# A nanobody against a RelE/ParE family toxin

One lysine stood out on the helical face of the target, a type II toxin-antitoxin system RelE/ParE family toxin from Thomasclavelia ramosa. The starting nanobody met it from CDR1, CDR2 and the framework at once. All structures and binding effects described here came from computation, not from experiment.

Target sequence: MDLNYKIEYTDSAINDLNHIVSYLSDYGNPMIITNFKNEIKRSLDNIKFFPKSHTIVFNQHGYDYYKLIIKNYIFIYHIDENNCKIIIFRIFHELEDYQNKLGY

Starting nanobody: QVQLVESGGGLVQPGGSLRLSCAASGFPFDLIAMSWVRQAPGEGFEWVSSINLFGWTQDGDSAKGRFTTSRDDAKNTLYLQMSNLQPEDTGVYYCATSRWFGRDPTYSSWGQGTQVTVSS

Folding the sequences together gives this model.
């Protein structure tokens, strides 16, 4: 299926990413950030073609929320099919209790 | 040495459009968050928008719906496409590097600015 989904982001997801990138920048190794950037780009391109191929972790207000694992991070997203949008809702480190932080 | 050079400002009539550019050098541009900030005559600095290393943007209230921020990492260039310009958009527009992306950025380096004047 040739779908033209656009990736969008909540303010919370952008803030989550800011914390991650700030942490990695303090690490002092630009190769780590470059690898992180490339892995995220590749994975987000993949969900544009296969948006429903990942685990559903909860349902809220008519949306299924999916879990996408990229390296040490968990991306929570949902799909607005009527507008052909994939909304990145939150980003967590793999060791975080994201279910508790999401309130379920 | 970090260098940021804004261009593309000018005089435009209300409702008009302009595309600002910021040429960057001296740092790994493709890994650094960038912001547009403006200053109207006699006023303080106003955050316009920010863009991170993935091209994710956040817009200030003045920019929502009218301005589009983008980056070209191959050319080390930040862009601000402005449409439907109004006299209150008049001011000097700066690009800046920021340690923190979004609403509460801490700016590390600034350009010298480019003047945008919107008048009938």
């Amino acid at each position: 299926m040739d779908l033209n989904y656009k990736i969008e982001y909540t303010d919370s997801a952008i803030n989550d990413l800011n914390h991650i990138v700030s942490y990695l920048s303090d690490y002092g190794n630009p190769m780590i950030i470059t690898n992180f950037k490339n892995e995220i780009k590749r994975s987000l391109d993949n969900i544009k073609f296969f948006p429903k191929s990942h685990t559903i972790v909860f349902n809220q207000h008519g949306y299924d929320y999916y879990k996408l694992i990229i390296k040490n991070y968990i991306f929570i997203y949902h799909i607005d099919e009527n507008n052909c949008k994939i909304i990145i809702f939150r980003i967590f480190h793999e060791l975080e209790d994201y279910q508790n932080k999401l309130g379920y | 040495q970090v260098q940021l050079v804004e261009s593309g400002g000018g005089l435009v009539q209300p409702g008009g459009s302009l595309r600002l550019s910021c040429a960057a050098s001296g740092f790994p541009f493709d890994l650094i968050a960038m912001s547009w900030v403006r200053q109207a005559p006699g006023e303080g600095f106003e955050w316009v928008s920010s863009i991170n290393l993935f091209g994710w943007t956040q817009d200030g209230d003045s920019a929502k719906g009218r301005f589009t921020t983008s980056r070209d990492d191959a050319k080390n260039t930040l862009y601000l496409q402005m449409s439907n310009l109004q006299p209150e958009d008049t001011g000097v527009y700066y690009c800046a590097t920021s340690r923190w992306f979004g609403r509460d950025p801490t700016y590390s380096s600034w350009g010298q600015g480019t003047q945008v004047t919107v008048s009938s």

Numbering runs sequentially along each chain, without an antibody scheme. The lysine was target Lys37, which formed a salt bridge with binder Asp73. Nearby lay a hydrophobic patch including target Ile14, Leu17 and Ile40, where binder Trp56 touched Ile14, Leu17 and Ile91 and hydrogen bonded to Tyr9.

Each round mutated the incumbent, the best design so far, and was judged against it.

## Round 1: Gln58 to Arg

Binder Gln58, in CDR2, rested against target Ile14. With arginine there, computed binding went down, and the starting design stayed. The variant could not be placed reliably on the toxin, so no contacts explained the loss.

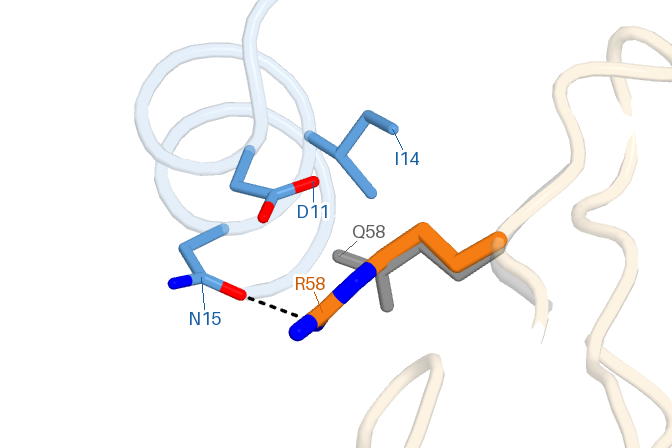
Gln58 to Arg near target Asp11, Ile14 and Asn15, with the old side chain gray, the new one orange and target residues blue. Throughout, dashed lines are the polar contacts of just the one model drawn; some don't hold up in repeat predictions, and the text doesn't count them.

## Round 2: Gln58 to Arg, Arg99 to Ser

The same mutation beside target Ile14 was paired with one in CDR3, where binder Arg99 made a salt bridge to target Asp26. The pair was predicted to destabilize the complex severely. No dependable model emerged. Serine cannot supply that salt bridge, although this round alone could not apportion the loss.

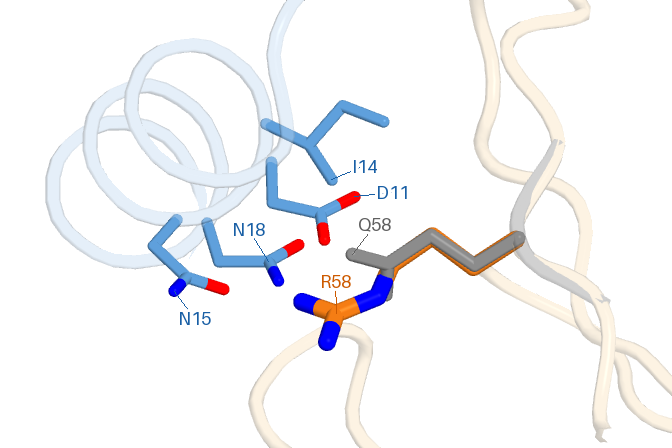
Gln58 to Arg, overlaid on the earlier pose, with target Asp11, Ile14, Asn15 and Asn18.

## Round 3: Arg99 to Ser

Binder Arg99, the partner of target Asp26, now became serine on its own. Computed binding fell sharply, and the pose was uncertain. This mutation was therefore enough for a large loss, plausibly because a short, neutral side chain gave up both reach and charge.

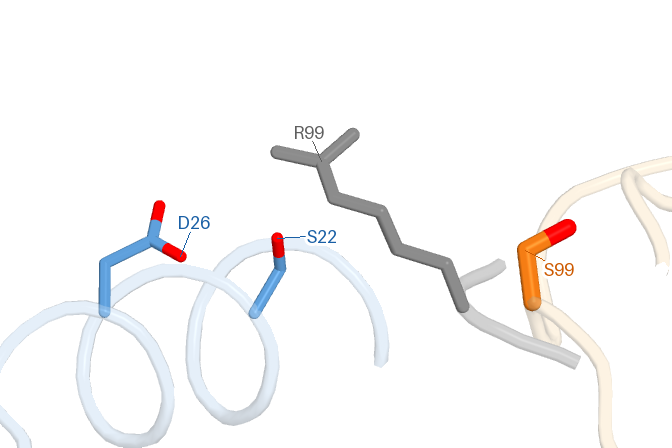
Arg99 to Ser, superimposed on the earlier pose, beside target Ser22 and Asp26.

## Round 4: Phe54 to Ser, Arg99 to Tyr

Binder Phe54, in CDR2, nestled among target Leu17, Phe36, Lys37 and Ile40, while Arg99 paired with target Asp26. Replacing both lowered computed binding greatly and left no trustworthy pose. Lost hydrophobic surface, lost charge or both could have been responsible.

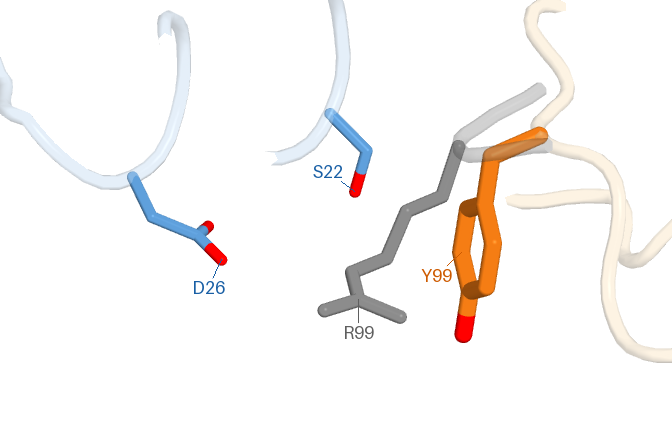
Arg99 to Tyr, laid over the earlier pose, with target Ser22 and Asp26.

## Round 5: Phe54 to Arg, Phe101 to Gly

Binder Phe54 sat in the pocket by target Leu17 and Ile40. Binder Phe101, in CDR3, touched target Ile14 and Asn18, with a backbone hydrogen bond to the latter. The double mutation was predicted to be strongly destabilizing, and its placement was unresolved. Charge in an oily pocket and the loss of a ring for flexible glycine were both plausible causes.

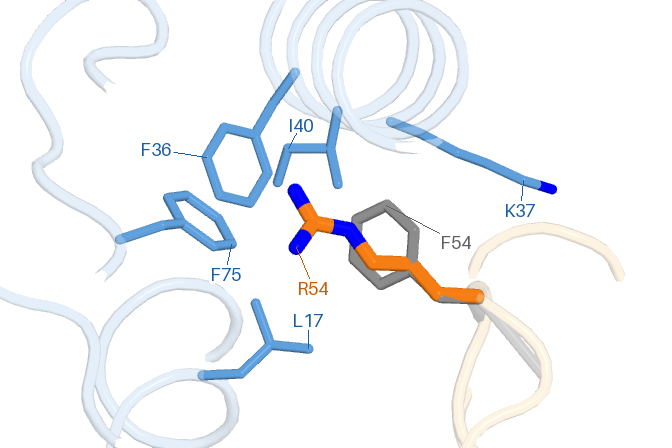
Phe54 to Arg, overlaid on the earlier pose, among target Leu17, Phe36, Lys37, Ile40 and Phe75.

## Round 6: Phe54 to Asp

Aspartate alone replaced binder Phe54 against target Leu17, Phe36, Lys37 and Ile40. Computed binding dropped steeply, with no reliable structure to inspect. Despite the nearby lysine, a carboxylate probably paid too much to shed its water among nonpolar side chains.

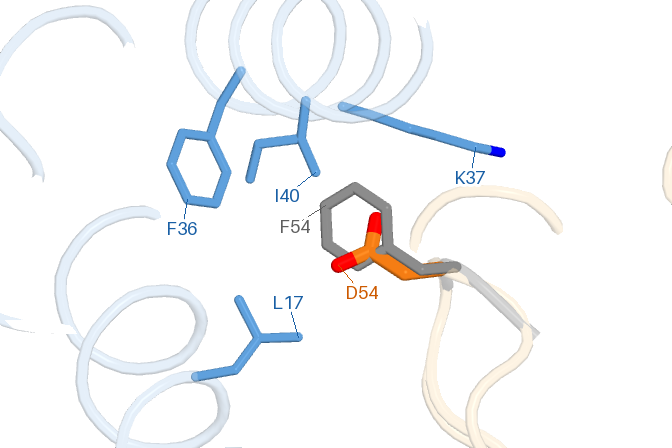
Phe54 to Asp, set on the earlier pose, with target Leu17, Phe36, Lys37 and Ile40.

## Round 7: Leu53 to Trp

Binder Leu53, in CDR2, lay against target Val21 and Lys37 and made a backbone hydrogen bond to the lysine. Tryptophan brought a large predicted destabilization. The pose was uncertain, but the bulky indole may have crowded the space that leucine occupied.

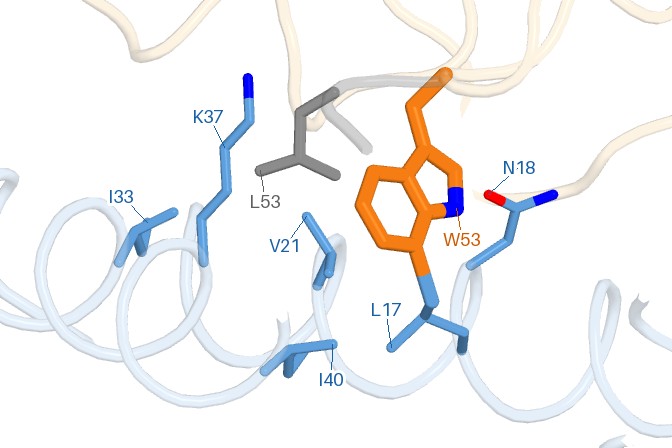
Leu53 to Trp among target Leu17, Asn18, Val21, Ile33, Lys37 and Ile40.

## Round 8: Asp30 to Trp

Binder Asp30, in CDR1, was linked to target Lys37 by a backbone hydrogen bond. Computed binding went far down with tryptophan, and no convincing arrangement appeared. A backbone bond need not depend on the side chain, so added bulk or lost negative charge near the lysine may have mattered.

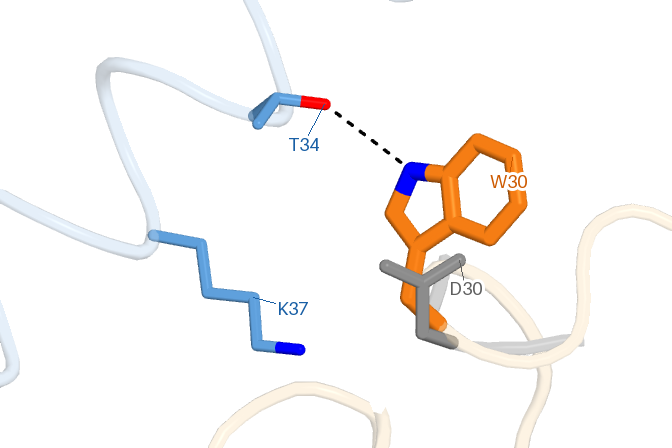
Asp30 to Trp beside target Thr34 and Lys37.

## Round 9: Phe54 to Arg, Arg99 to Tyr

These mutations replaced binder Phe54, by target Leu17 and Ile40, and binder Arg99, opposite target Asp26. Together they were predicted to destabilize the complex markedly, and the starting design remained the incumbent. The pose was again unsettled. Arginine had in effect moved from an acidic partner to a nonpolar pocket, a likely mismatch, though neither mutation was tested alone.

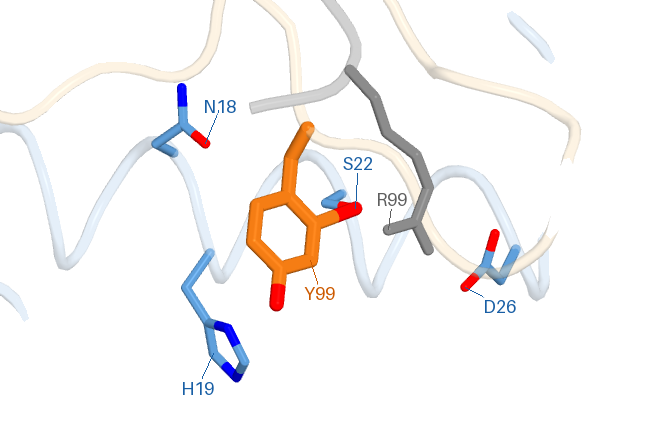
Arg99 to Tyr with target Asn18, His19, Ser22 and Asp26.

## Round 10: Phe54 to Tyr

Tyrosine added just a hydroxyl to the binder ring that touched target Leu17, Phe36, Lys37 and Ile40. A large fall in computed binding followed, without a credible pose. The pocket perhaps offered neither room nor a hydrogen bond partner for the extra atom.

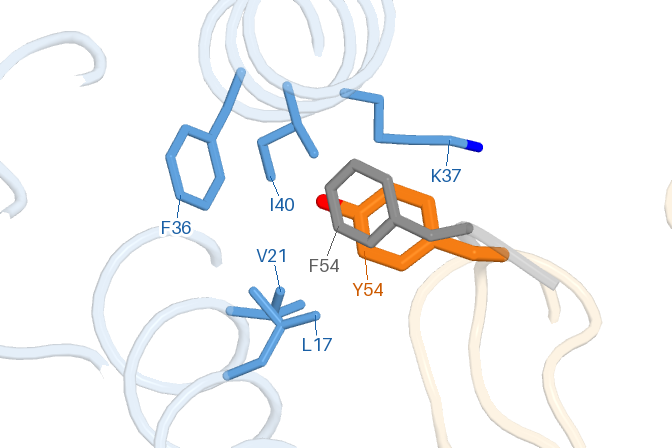
Phe54 to Tyr among target Leu17, Val21, Phe36, Lys37 and Ile40.

## Round 11: Phe54 to Leu

Leucine replaced the same binder ring amid target Leu17, Phe36, Lys37 and Ile40. Computed binding rose greatly, and this variant became the incumbent.

Leu54 kept target Leu17, Lys37 and Ile40 as neighbors and exchanged Phe36 for Lys41. Binder Asn52 also gained a hydrogen bond to target Asn18. A smaller, branched hydrophobe probably let CDR2 seat better. Alongside the aspartate and tyrosine results, this suggested a pocket sensitive to both polarity and size.

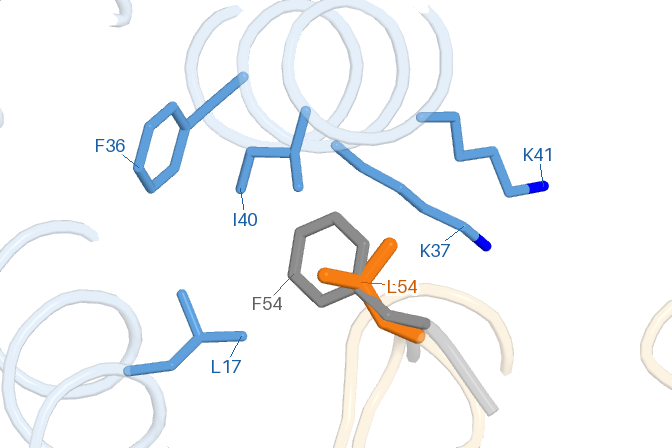
Phe54 to Leu with target Leu17, Phe36, Lys37, Ile40 and Lys41.

## Round 12: Arg99 to Ser

In the new incumbent, binder Arg99 had no persistent contact with the toxin. Changing it to serine was predicted to destabilize the complex greatly, and left the pose in doubt. Direct contacts did not explain this. Arginine may have supported the CDR3 conformation or attracted target Asp26 from a distance.

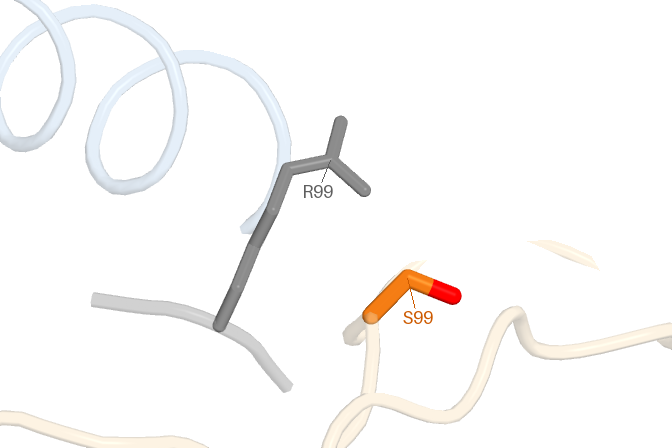
Arg99 to Ser, overlaid on the earlier pose, with no target residue close enough to draw.

## Round 13: Arg99 to Ser, Ser108 to Thr

Neither binder Arg99 nor Ser108, both in CDR3, touched the toxin consistently. With both mutated, computed binding went down heavily, and no secure pose was found. Serine at 99 had already caused a large loss alone, and threonine at 108 evidently did not rescue it.

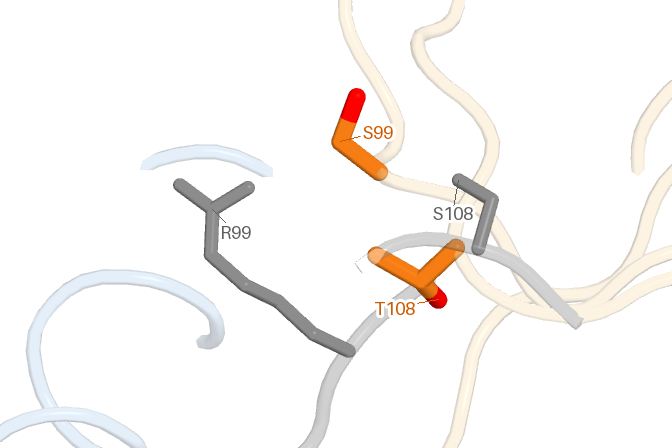
Arg99 to Ser and Ser108 to Thr, superimposed on the earlier pose, with no target residue near enough to show.

## Round 14: Gln58 to Arg, Asp104 to Gly

Binder Gln58 now touched target Ile14 and hydrogen bonded to Asn15, while binder Asp104, in CDR3, had no lasting target contact. The two mutations were predicted to stabilize the complex, and both joined Leu54 in the incumbent.

Arg58 retained the glutamine's contacts and also lay against target Asp11, forming a salt bridge. Gly104 made no steady contact, but binder Trp100 gained packing against target Asn15 and Asn18 and a backbone hydrogen bond to Ser22. The salt bridge was an appealing explanation, yet Arg58 alone had lowered computed binding in round 1. Its value may have depended on Leu54, or glycine may have helped by relaxing CDR3. No variant separated these possibilities.

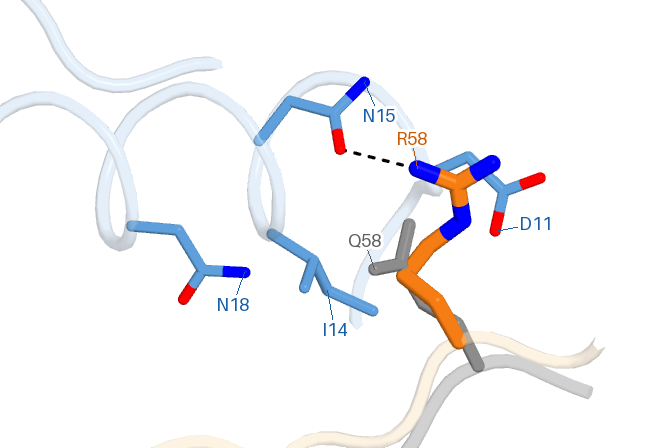
Gln58 to Arg with target Asp11, Ile14, Asn15 and Asn18.

## Round 15: Leu54 to Trp

Binder Leu54 was tucked against target Leu17, Ile40 and Lys41. Tryptophan sent computed binding sharply down, so leucine stayed. Although no reliable pose was available, the result fitted a pocket with limited room, where leucine had outperformed every aromatic side chain tried.

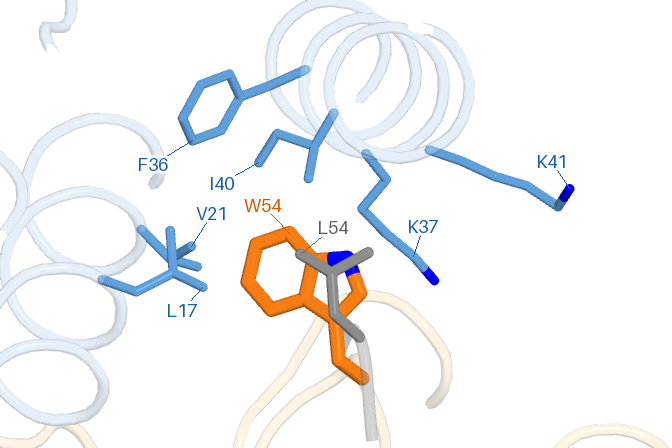
Leu54 to Trp among target Leu17, Val21, Phe36, Lys37, Ile40 and Lys41.

## Round 16: Leu31 to Val, Gly102 to Leu

Binder Leu31, in CDR1, covered target Pro30, Ile33 and Thr34, and Gly102, in CDR3, made a backbone hydrogen bond to target His19. The combination was predicted to destabilize the complex and was not kept.

The shorter Val31 lost Pro30, and Leu102 only grazed His19. Binder Phe101 picked up a backbone hydrogen bond to His19 but left target Ser22, while Trp100 stopped packing against Asn15. Reduced reach in CDR1, a shifted CDR3 or both may have caused the decline.

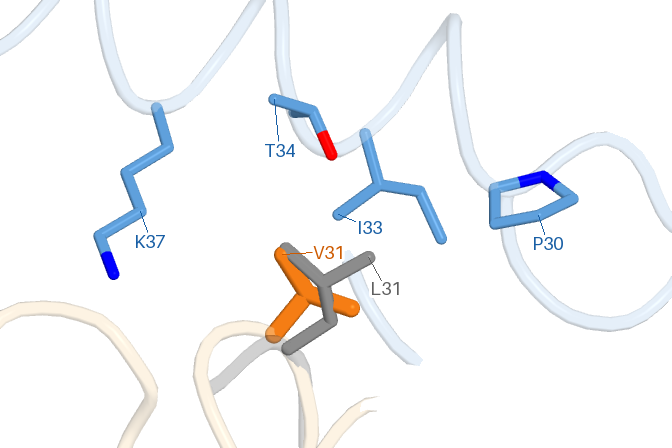
Leu31 to Val with target Pro30, Ile33, Thr34 and Lys37.

## The final design and what the target wants

The best design came from round 14 and carried Phe54 to Leu, Gln58 to Arg and Asp104 to Gly. Its computed binding was far above that of the start, and its interface was modelled with confidence.

Final nanobody: QVQLVESGGGLVQPGGSLRLSCAASGFPFDLIAMSWVRQAPGEGFEWVSSINLLGWTRDGDSAKGRFTTSRDDAKNTLYLQMSNLQPEDTGVYYCATSRWFGRGPTYSSWGQGTQVTVSS

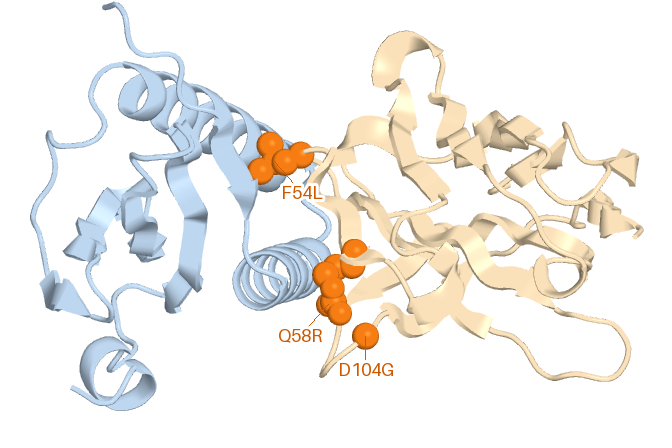
The final complex, with the target pale blue, the binder pale orange and side chains that differ from the start as orange spheres.

The predictions favored a hydrophobic CDR2 of measured size: leucine at binder position 54 against target Leu17 and Ile40, and leucine over tryptophan at 53 beside Val21. Binder Trp56, Asn52 and Trp100 added packing or hydrogen bonds, but were never varied.

Around that core, the favored design matched charges, with binder Asp73 at target Lys37, Arg99 at Asp26 and Arg58 at Asp11. Arg58 was supported only together with Leu54 and Gly104. Binder Asp30 and Gly102 supplied backbone hydrogen bonds, and Leu31 reached target Pro30.

The predictions argued against charged or aromatic residues at 54, tryptophan at 30 or 53, and Val31 combined with Leu102. They also favored keeping Arg99, even when a model showed it touching nothing steadily.